Tuning a nanobody against an HMA domain-containing protein

The target is an HMA domain-containing protein from the Terrabacteria group, or possibly one domain of it: MKKKYDCEIDCANCAAEVQDAISKINGVQSAKVNFMMQKFTLEAEDERFDEILKEAIRIGKTIEPDFKVMGV

The starting binder is a nanobody of 122 residues: QVQLQESGGGLVQAGGSLRLSCAKSGRSFRNYIVGWFRQAPGKEREFVAAISGSGDSTNYADSVKGRFTILRDKGMNTAYLQMNSLEPEDTAVYYCAAGVYDETTGILYLFWGQGTQVTVSS

Predicted starting complex, target first:
Amino acid sequence: MKKKYDCEIDCANCAAEVQDAISKINGVQSAKVNFMMQKFTLEAEDERFDEILKEAIRIGKTIEPDFKVMGV
Amino acid sequence: QVQLQESGGGLVQAGGSLRLSCAKSGRSFRNYIVGWFRQAPGKEREFVAAISGSGDSTNYADSVKGRFTILRDKGMNTAYLQMNSLEPEDTAVYYCAAGVYDETTGILYLFWGQGTQVTVSS
């Protein structure tokens, strides 16, 4: 499953680091945090998607407190 | 990509000291837990030491307590492992890692360095 969300992220370096960290979470097939577009894209297996999404948001906020994903 | 670079390894006689450094690319270590691990030939990688993001909490493997000290600088760009009273069994490749706390697994180490060799001769 691959879903795209609106997000808030304050800088390009912050977005790149959050993206890299989320990409290393077990079960993440791909992750993109686009600073210019303010978009977060997550690809993970269907059965675990909601679990992995929650973990991705939690880890992203730990690294960057201003990181926020909308519509979740 | 986040990169970690260890330095300060080398050859030292038993009873000697070394200080390892770990530098992070991009943003500083500010919110990361920093860990040091080591792997001797033919053995599994083992935990050595960790320091919390704030620097207020440290943890050590029993085999290194009282001899090794994990530190991070005030700028949060570099972490260190001060190794005193070195013994031949401390011979290994030493890796730094940056991680975050995970409720399920404890510390999840997300980024790893390539390692630096430490050799302690008799």
């Amino acid at each position: 499953m691959k879903k795209k969300y609106d997000c808030e992220i304050d800088c390009a370096n912050c977005a790149a680091e959050v993206q890299d960290a989320i990409s290393k979470i077990n079960g993440v097939q791909s992750a993109k945090v686009n600073f210019m577009m303010q978009k977060f894209t997550l690809e993970a297996e269907d059965e675990r998607f909601d679990e992995i999404l929650k973990e991705a948001i939690r880890i992203g906020k730990t690294i960057e407190p201003d990181f926020k994903v909308m519509g979740v | 990509q986040v990169q970690l670079q260890e330095s300060g390894g080398g050859l030292v006689q038993a009873g000697g000291s070394l200080r390892l450094s770990c530098a992070k690319s991009g943003r500083s270590f500010r919110n990361y837990i920093v860990g040091w691990f080591r792997q001797a030939p033919g053995k599994e990688r083992e935990f050595v030491a960790a320091i919390s993001g704030s620097g207020d909490s440290t943890n050590y493997a029993d085999s290194v307590k009282g001899r090794f000290t994990i530190l991070r600088d005030k700028g949060m760009n570099t972490a260190y492992l001060q190794m005193n009273s070195l013994e031949p069994e401390d011979t290994a490749v030493y890796y730094c890692a940056a991680g975050v706390y995970d409720e399920t697994t404890g510390i999840l180490y997300l980024f790893w360095g390539q390692g630096t060799q430490v050799t302690v001769s008799s």

The site is mostly helical. One stretch of the target presents Cys14, Glu17, Ala21 and Lys24, and another presents Glu55, Arg58, Ile59, Thr62 and Ile63, followed by Glu64 in a loop. The nanobody meets this mix of charged and nonpolar groups mainly with two of its binding loops, CDR1 and CDR3. Residues are numbered sequentially along each chain, not by an antibody scheme.

All structures and binding outcomes here come from computation, not measurement. Each round makes a substitution in the baseline, the best design so far.

Round 1 changes tyrosine 101 to leucine in CDR3, where the tyrosine's backbone hydrogen-bonds to the target's Arg58. The substitution is expected to help, and Leu101 joins the baseline. The leucine makes the same backbone bond and nothing new, so the contacts do not explain the gain.

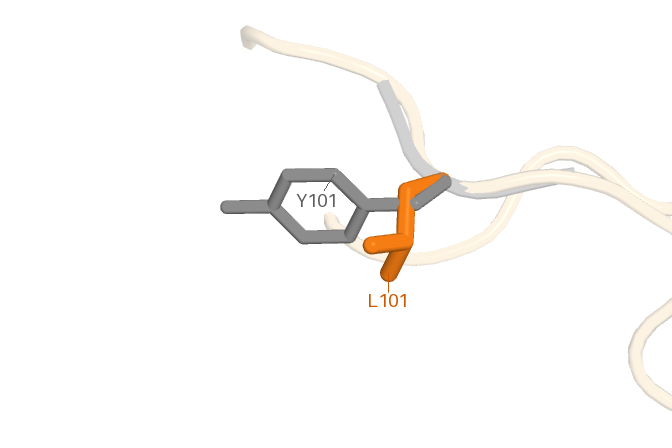
Tyrosine 101 (gray) to leucine (orange), with no target residue, blue in these close-ups, near enough to draw. Only one of the repeated predictions is pictured each time, with dashes for its possible hydrogen bonds; only those that persist from model to model count as bonds in the text.

Round 2 changes arginine 27 to lysine in CDR1. The arginine rests against the target's Cys14 and Glu17, bonds to Glu17 through its own backbone, hydrogen-bonds to the backbone of Ile63 and forms a salt bridge with Glu64. The result is a large predicted loss, and the nanobody can no longer be placed reliably. Lysine keeps the positive charge, so arginine's longer reach and flat, hydrogen-bonding guanidinium group probably matter too.

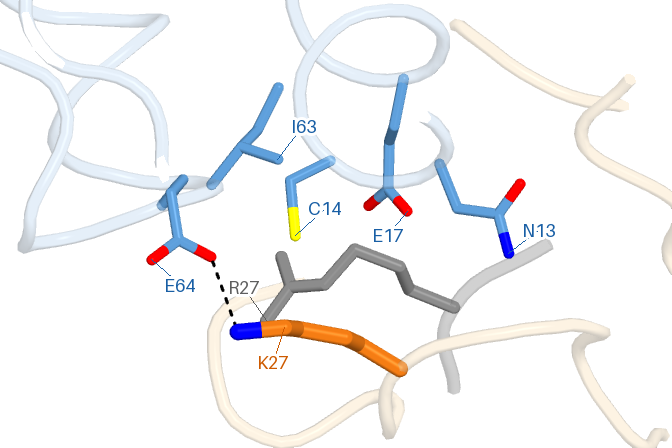
Arginine 27 to lysine, beside the target's Cys14, Glu17, Ile63 and Glu64.

In round 3, the substitution is glycine 99 to asparagine, at a CDR3 position with no consistent target contact. This is expected to reduce affinity sharply, and no credible complex emerges. The loop may need glycine's small size or its unusual backbone freedom to hold its shape.

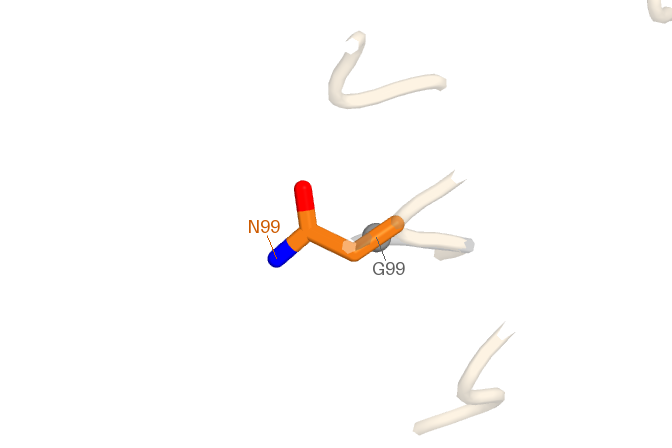
Glycine 99 to asparagine, with the variant overlaid on the baseline's pose.

Round 4 takes arginine 27 to glutamate, reversing the charge beside the target's Cys14, Glu17, Ile63 and Glu64. The modelled interface deteriorates badly, leaving no dependable binding arrangement. As with lysine, the guanidinium group is gone, and here an acid would probably also be repelled by the two target glutamates.

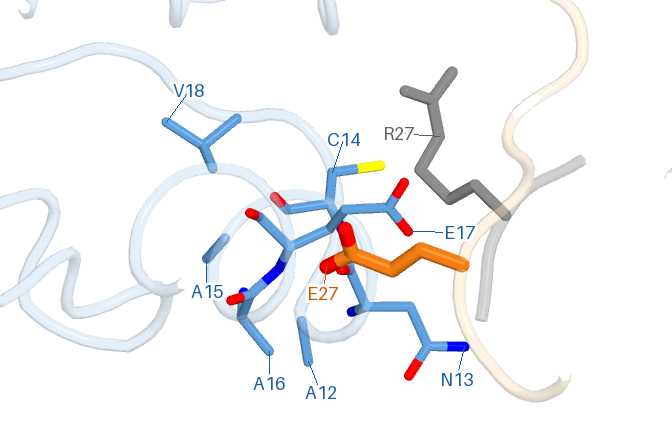
Arginine 27 to glutamate, overlaid on the baseline's pose near the target's Asn13, Cys14 and Glu17.

Round 5 changes aspartate 102 to threonine in CDR3. The aspartate pairs with the target's Arg58 in the starting design, but in the baseline its notable neighbour is the target's Glu55, a like charge. Predicted binding is about unchanged, so Asp102 stays. Threonine only grazes Glu55 and Arg58, while the binder's Glu103 and Leu110 settle against the target's Arg58 and Lys24, respectively. Removing the acid is apparently not enough on its own.

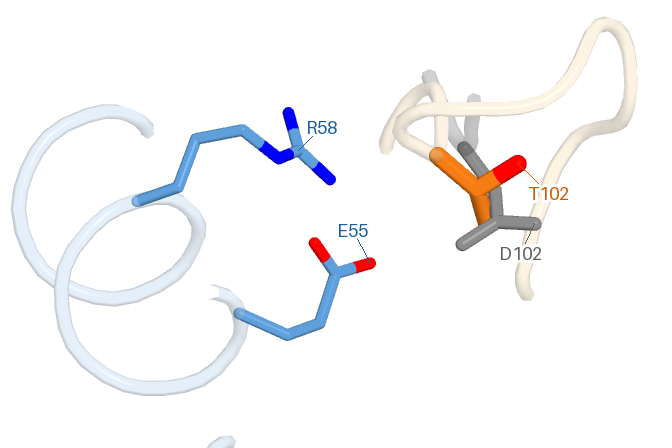
Aspartate 102 to threonine, with the target's Glu55 and Arg58.

Round 6 turns phenylalanine 111 to asparagine, replacing a CDR3 ring that lies against the target's Asp20, Ala21 and Lys24. The change is predicted to diminish binding greatly, and the nanobody's position becomes uncertain. A small polar amide likely cannot cover the helix as the broad ring does.

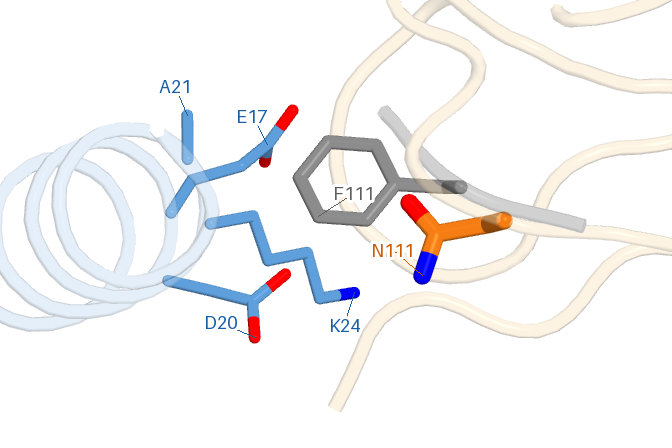
Phenylalanine 111 to asparagine, alongside the target's Glu17, Asp20, Ala21 and Lys24.

Round 7 tries arginine 30 to isoleucine in CDR1, where the arginine has no lasting contact with the target. It is expected to hurt. Isoleucine finds no partner either, so direct contacts offer no explanation.

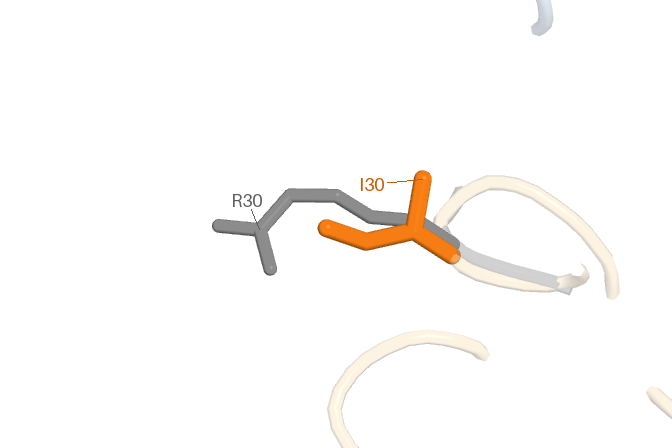
Arginine 30 to isoleucine, with no target residue close enough to show.

Round 8 changes leucine 110 to valine in CDR3. The leucine lightly brushes the target's Ala21, Lys24, Ile59 and Ile63. The predicted loss is large, with no trustworthy placement of the binder. Light as its contacts are, leucine may fill space that the shorter valine, branched next to the backbone, cannot reach.

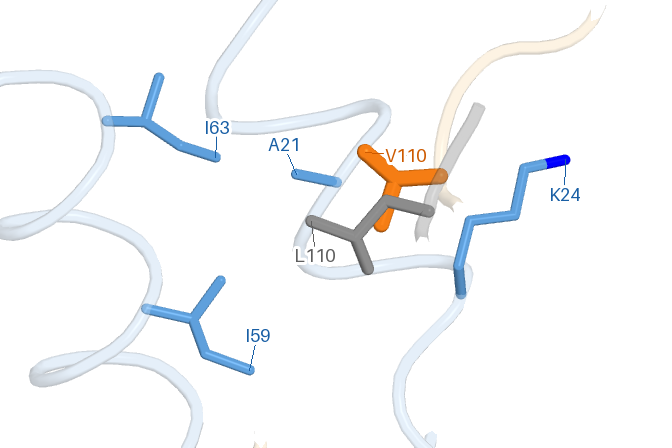
Leucine 110 to valine, near the target's Ala21, Lys24, Ile59 and Ile63.

In round 9, the substitution is tyrosine 32 to serine. This CDR1 tyrosine hydrogen-bonds to the target's Glu17 and presses against both Glu17 and Ile63. Serine is expected to hurt severely, and the complex is no longer well defined. It keeps a hydroxyl, but probably offers too little nonpolar bulk to cover Ile63.

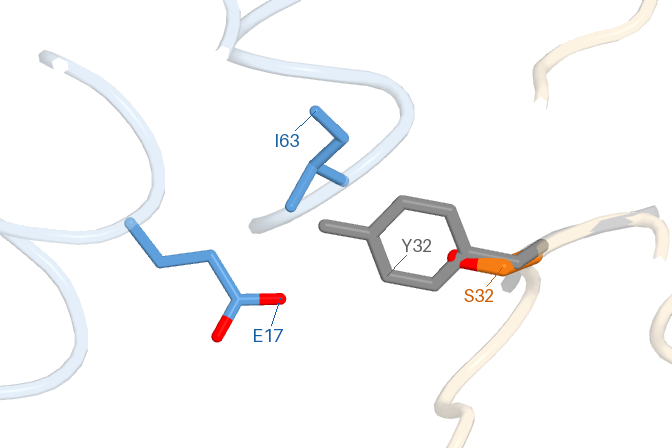
Tyrosine 32 to serine, overlaid on the baseline's pose with the target's Glu17 and Ile63.

Round 10 takes tyrosine 32 to glutamate, at the same spot against the target's Glu17 and Ile63. Affinity is expected to fall steeply, and again no reliable complex results. Glutamate is longer than serine, but it would put a negative charge beside an acid and a hydrophobic side chain, likely a poor match for both.

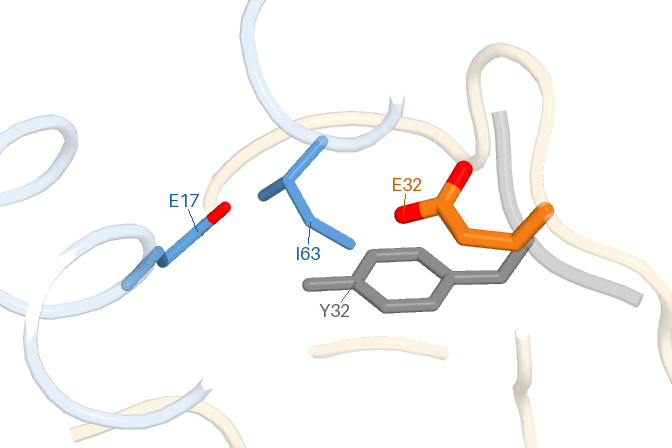
Tyrosine 32 to glutamate, next to the target's Glu17 and Ile63.

Round 11 changes aspartate 102 to tyrosine, replacing the acid that sits near the target's Glu55. This is predicted to boost binding, and Tyr102 joins Leu101 in the baseline. The tyrosine nestles against the target's Ala21, Lys24, Ile25 and Ile59 and hydrogen-bonds to the backbone of Ala21. Since threonine also removes the charge without benefit, the gain likely comes from reaching this largely nonpolar patch.

The nanobody shifts on the target as well. Its Arg27 trades packing and a backbone bond with the target's Glu17 for a salt bridge, and its Val2 loses a backbone bond to the target's Asp20. The binder's Asn31 now meets the target's Thr62, and its Glu103 approaches the target's like-charged Glu51.

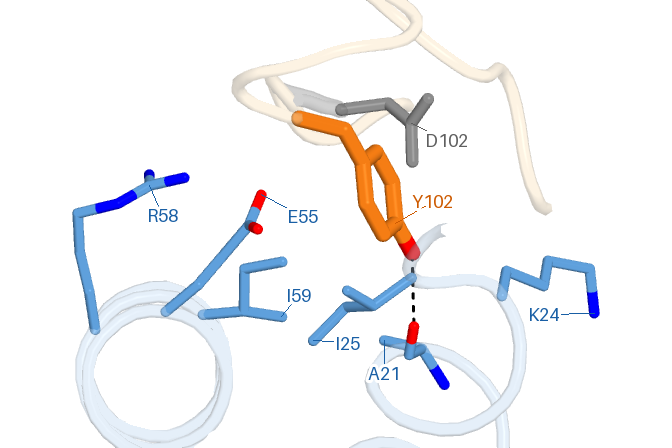
Aspartate 102 to tyrosine, with the old binder overlaid on the new pose among the target's Ala21, Lys24, Ile25, Glu55 and Ile59.

Round 12 changes leucine 108 to serine in CDR3, where the leucine leans on the target's Lys24. The modelled interface deteriorates. Serine makes no stable contact, and the binder's Arg27 loses its salt bridge to the target's Glu17 and its bond to the Ile63 backbone, although the binder's Glu103 is no longer close to the target's Glu51. Leucine probably serves to cover the hydrocarbon part of the lysine.

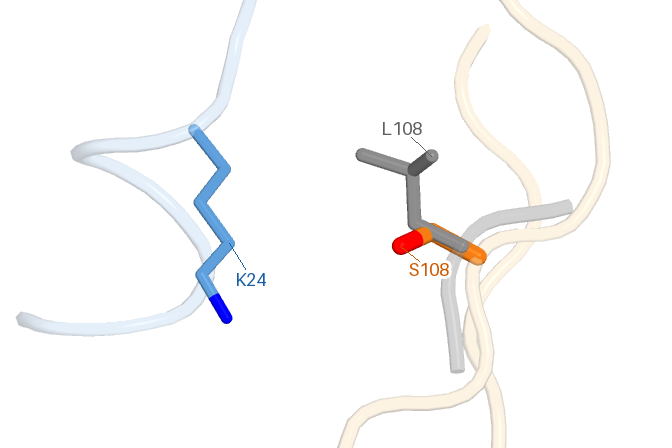
Leucine 108 to serine, beside the target's Lys24.

Round 13 tries threonine 104 to glutamate, at a CDR3 position that just skims the target's Asn26 and Arg48. The outcome is a predicted loss. Glutamate finds no steady partner, and the nanobody shifts: its Val2 and Arg27 regain their earlier contacts, but the Arg27 salt bridge to the target's Glu17 goes. So do Asn31's contact with the target's Thr62 and Tyr102's bond to the target's Ala21. The cost may lie in partly undoing the fit from round 11.

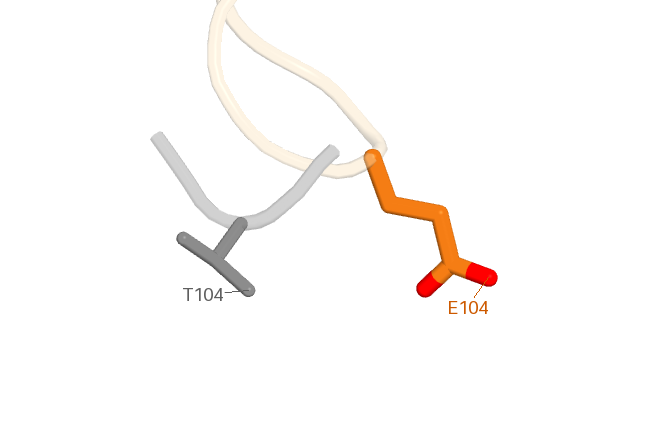
Threonine 104 to glutamate, with the old binder overlaid on the new pose.

Round 14 changes leucine 110 to isoleucine. In this baseline, the leucine sits against the target's Ala21 and Lys24. The substitution is expected to reduce affinity. Isoleucine touches the same pair, but the binder's Arg27 loses its salt bridge to the target's Glu17 and its bond to the Ile63 backbone. Like valine, isoleucine branches next to the backbone, a shape that seems to fit less well here.

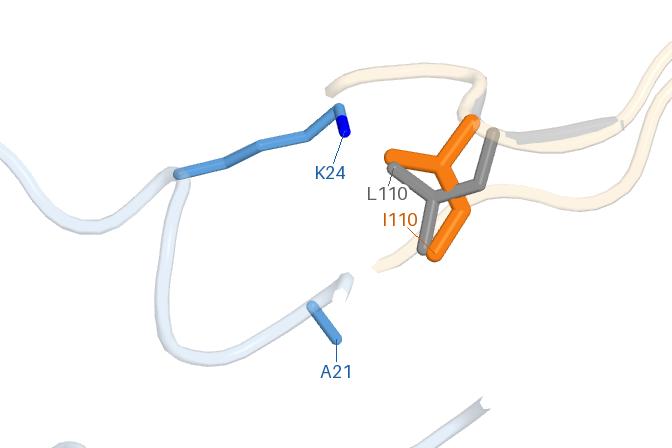
Leucine 110 to isoleucine, with the target's Ala21 and Lys24.

Round 15 takes leucine 110 to glycine, removing the side chain that meets the target's Ala21 and Lys24. This brings a large predicted loss, with no clear way for the nanobody to sit. Together, the three replacements suggest that the position needs both leucine's bulk and its shape.

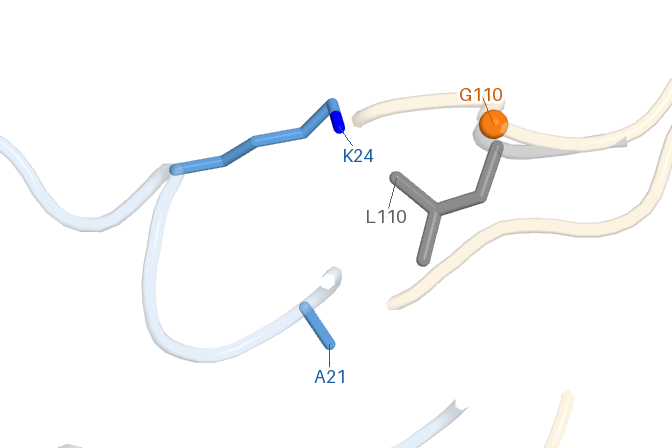
Leucine 110 to glycine, overlaid on the baseline's pose by the target's Ala21 and Lys24.

In round 16, the substitution is asparagine 31 to aspartate, at a CDR1 position resting on the target's Thr62. It is predicted to diminish binding. Aspartate keeps that contact, but the binder's Arg27 loses its bond to the backbone of the target's Ile63. With the shape nearly unchanged, the new negative charge or the lost amide donor is the likely cause.

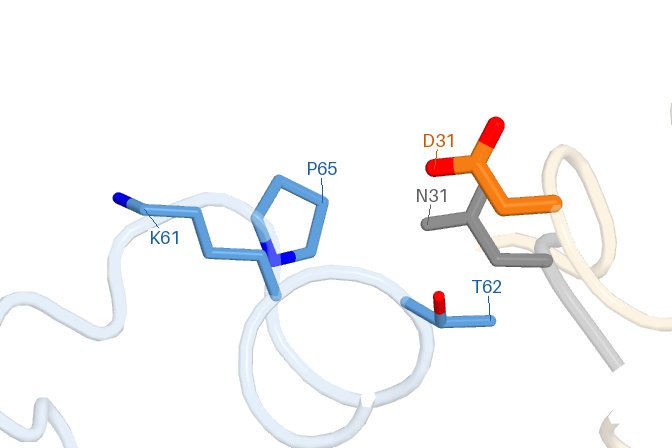
Asparagine 31 to aspartate, near the target's Lys61, Thr62 and Pro65.

Round 17 changes tyrosine 32 to leucine. The tyrosine still hydrogen-bonds to the target's Glu17 and lies against Ile63. Leucine is expected to enhance affinity, and it enters the baseline. It gives up the hydrogen bond and fits against the target's Thr62 and Ile63. Read alongside serine and glutamate, both tried on an earlier baseline, this suggests that nonpolar packing is the position's main job.

Meanwhile, the binder's Val2 leaves the target's Glu17, and its Arg27 loses the bond to the target's Ile63 backbone. That bond also disappears in rounds 12, 14 and 16, so its loss alone is a weak explanation for those outcomes.

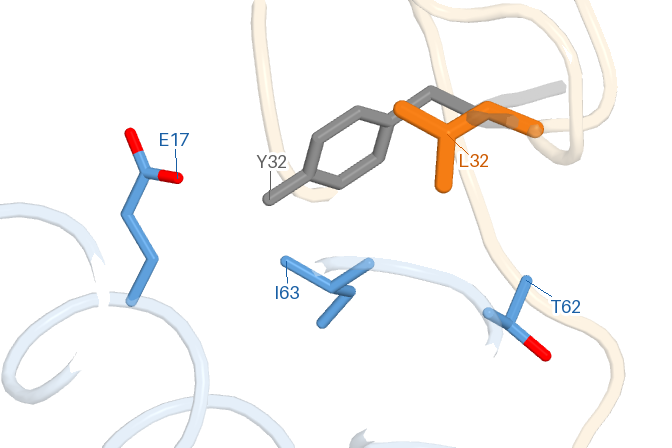
Tyrosine 32 to leucine, with the target's Glu17, Thr62 and Ile63.

Round 18 changes tyrosine 102 to arginine. The tyrosine contacts the target's Ala21, Lys24, Ile25 and Ile59 and bonds to the Ala21 backbone. The modelled interface deteriorates drastically, and the binder cannot be positioned with confidence. Arginine has the length, but its charge probably suits neither the nonpolar patch nor the target's nearby Lys24 and Arg58.

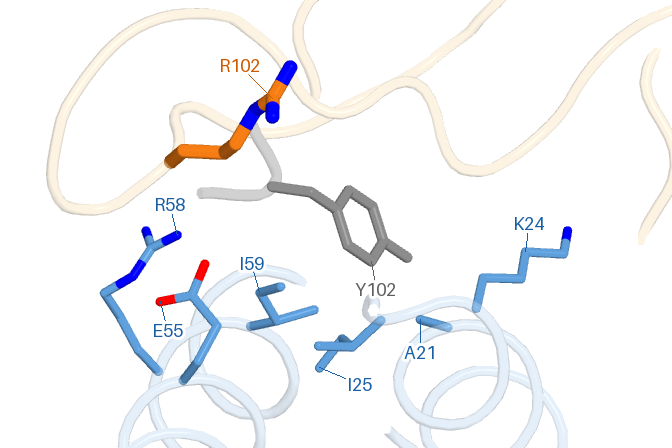
Tyrosine 102 to arginine, among the target's Ala21, Lys24, Ile25, Arg58 and Ile59.

The best design overall is the one from round 17. It carries Leu32, Leu101 and Tyr102, has a confidently modelled interface and represents a large predicted gain over the start.

Its sequence is: QVQLQESGGGLVQAGGSLRLSCAKSGRSFRNLIVGWFRQAPGKEREFVAAISGSGDSTNYADSVKGRFTILRDKGMNTAYLQMNSLEPEDTAVYYCAAGVLYETTGILYLFWGQGTQVTVSS

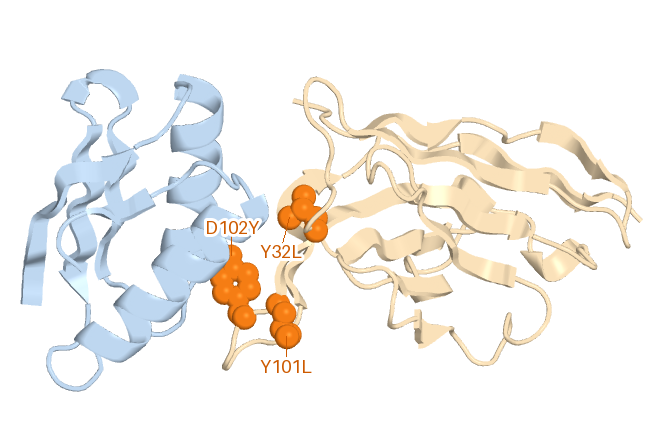
The final complex, with the target pale blue, the binder pale orange and the side chains that differ from the start as orange spheres.

The predictions favor a binder that covers this target's nonpolar helical surface with well-fitted side chains. In CDR3, that means a tyrosine at 102 reaching the target's Ala21, Lys24, Ile25 and Ile59, leucines at 108 and 110 against the target's Lys24, and a phenylalanine at 111, which ends up against the target's Glu17. Leucine is preferred to tyrosine at 101, for reasons the contacts leave open. The binder's Val100 covers the target's Ile59, Thor62 and Ile63, and its framework Lys24 pairs with the target's Glu17, though no round tests either.

In CDR1, the predictions favor an arginine at 27, between the target's Cys14 and Glu64, a neutral asparagine at 31, and a hydrophobic residue at 32 over the target's Thr62 and Ile63, with leucine the best of those tried.

They argue against acids at binder positions 27, 31, 32 and 104, arginine at 102, and small polar residues at 32, 108 and 111. Even conservative swaps, such as lysine at 27 or valine and isoleucine at 110, carry a predicted cost. They also favor keeping the binder's Gly99 and Arg30, a reminder that a residue with no steady target contact is not necessarily free to change.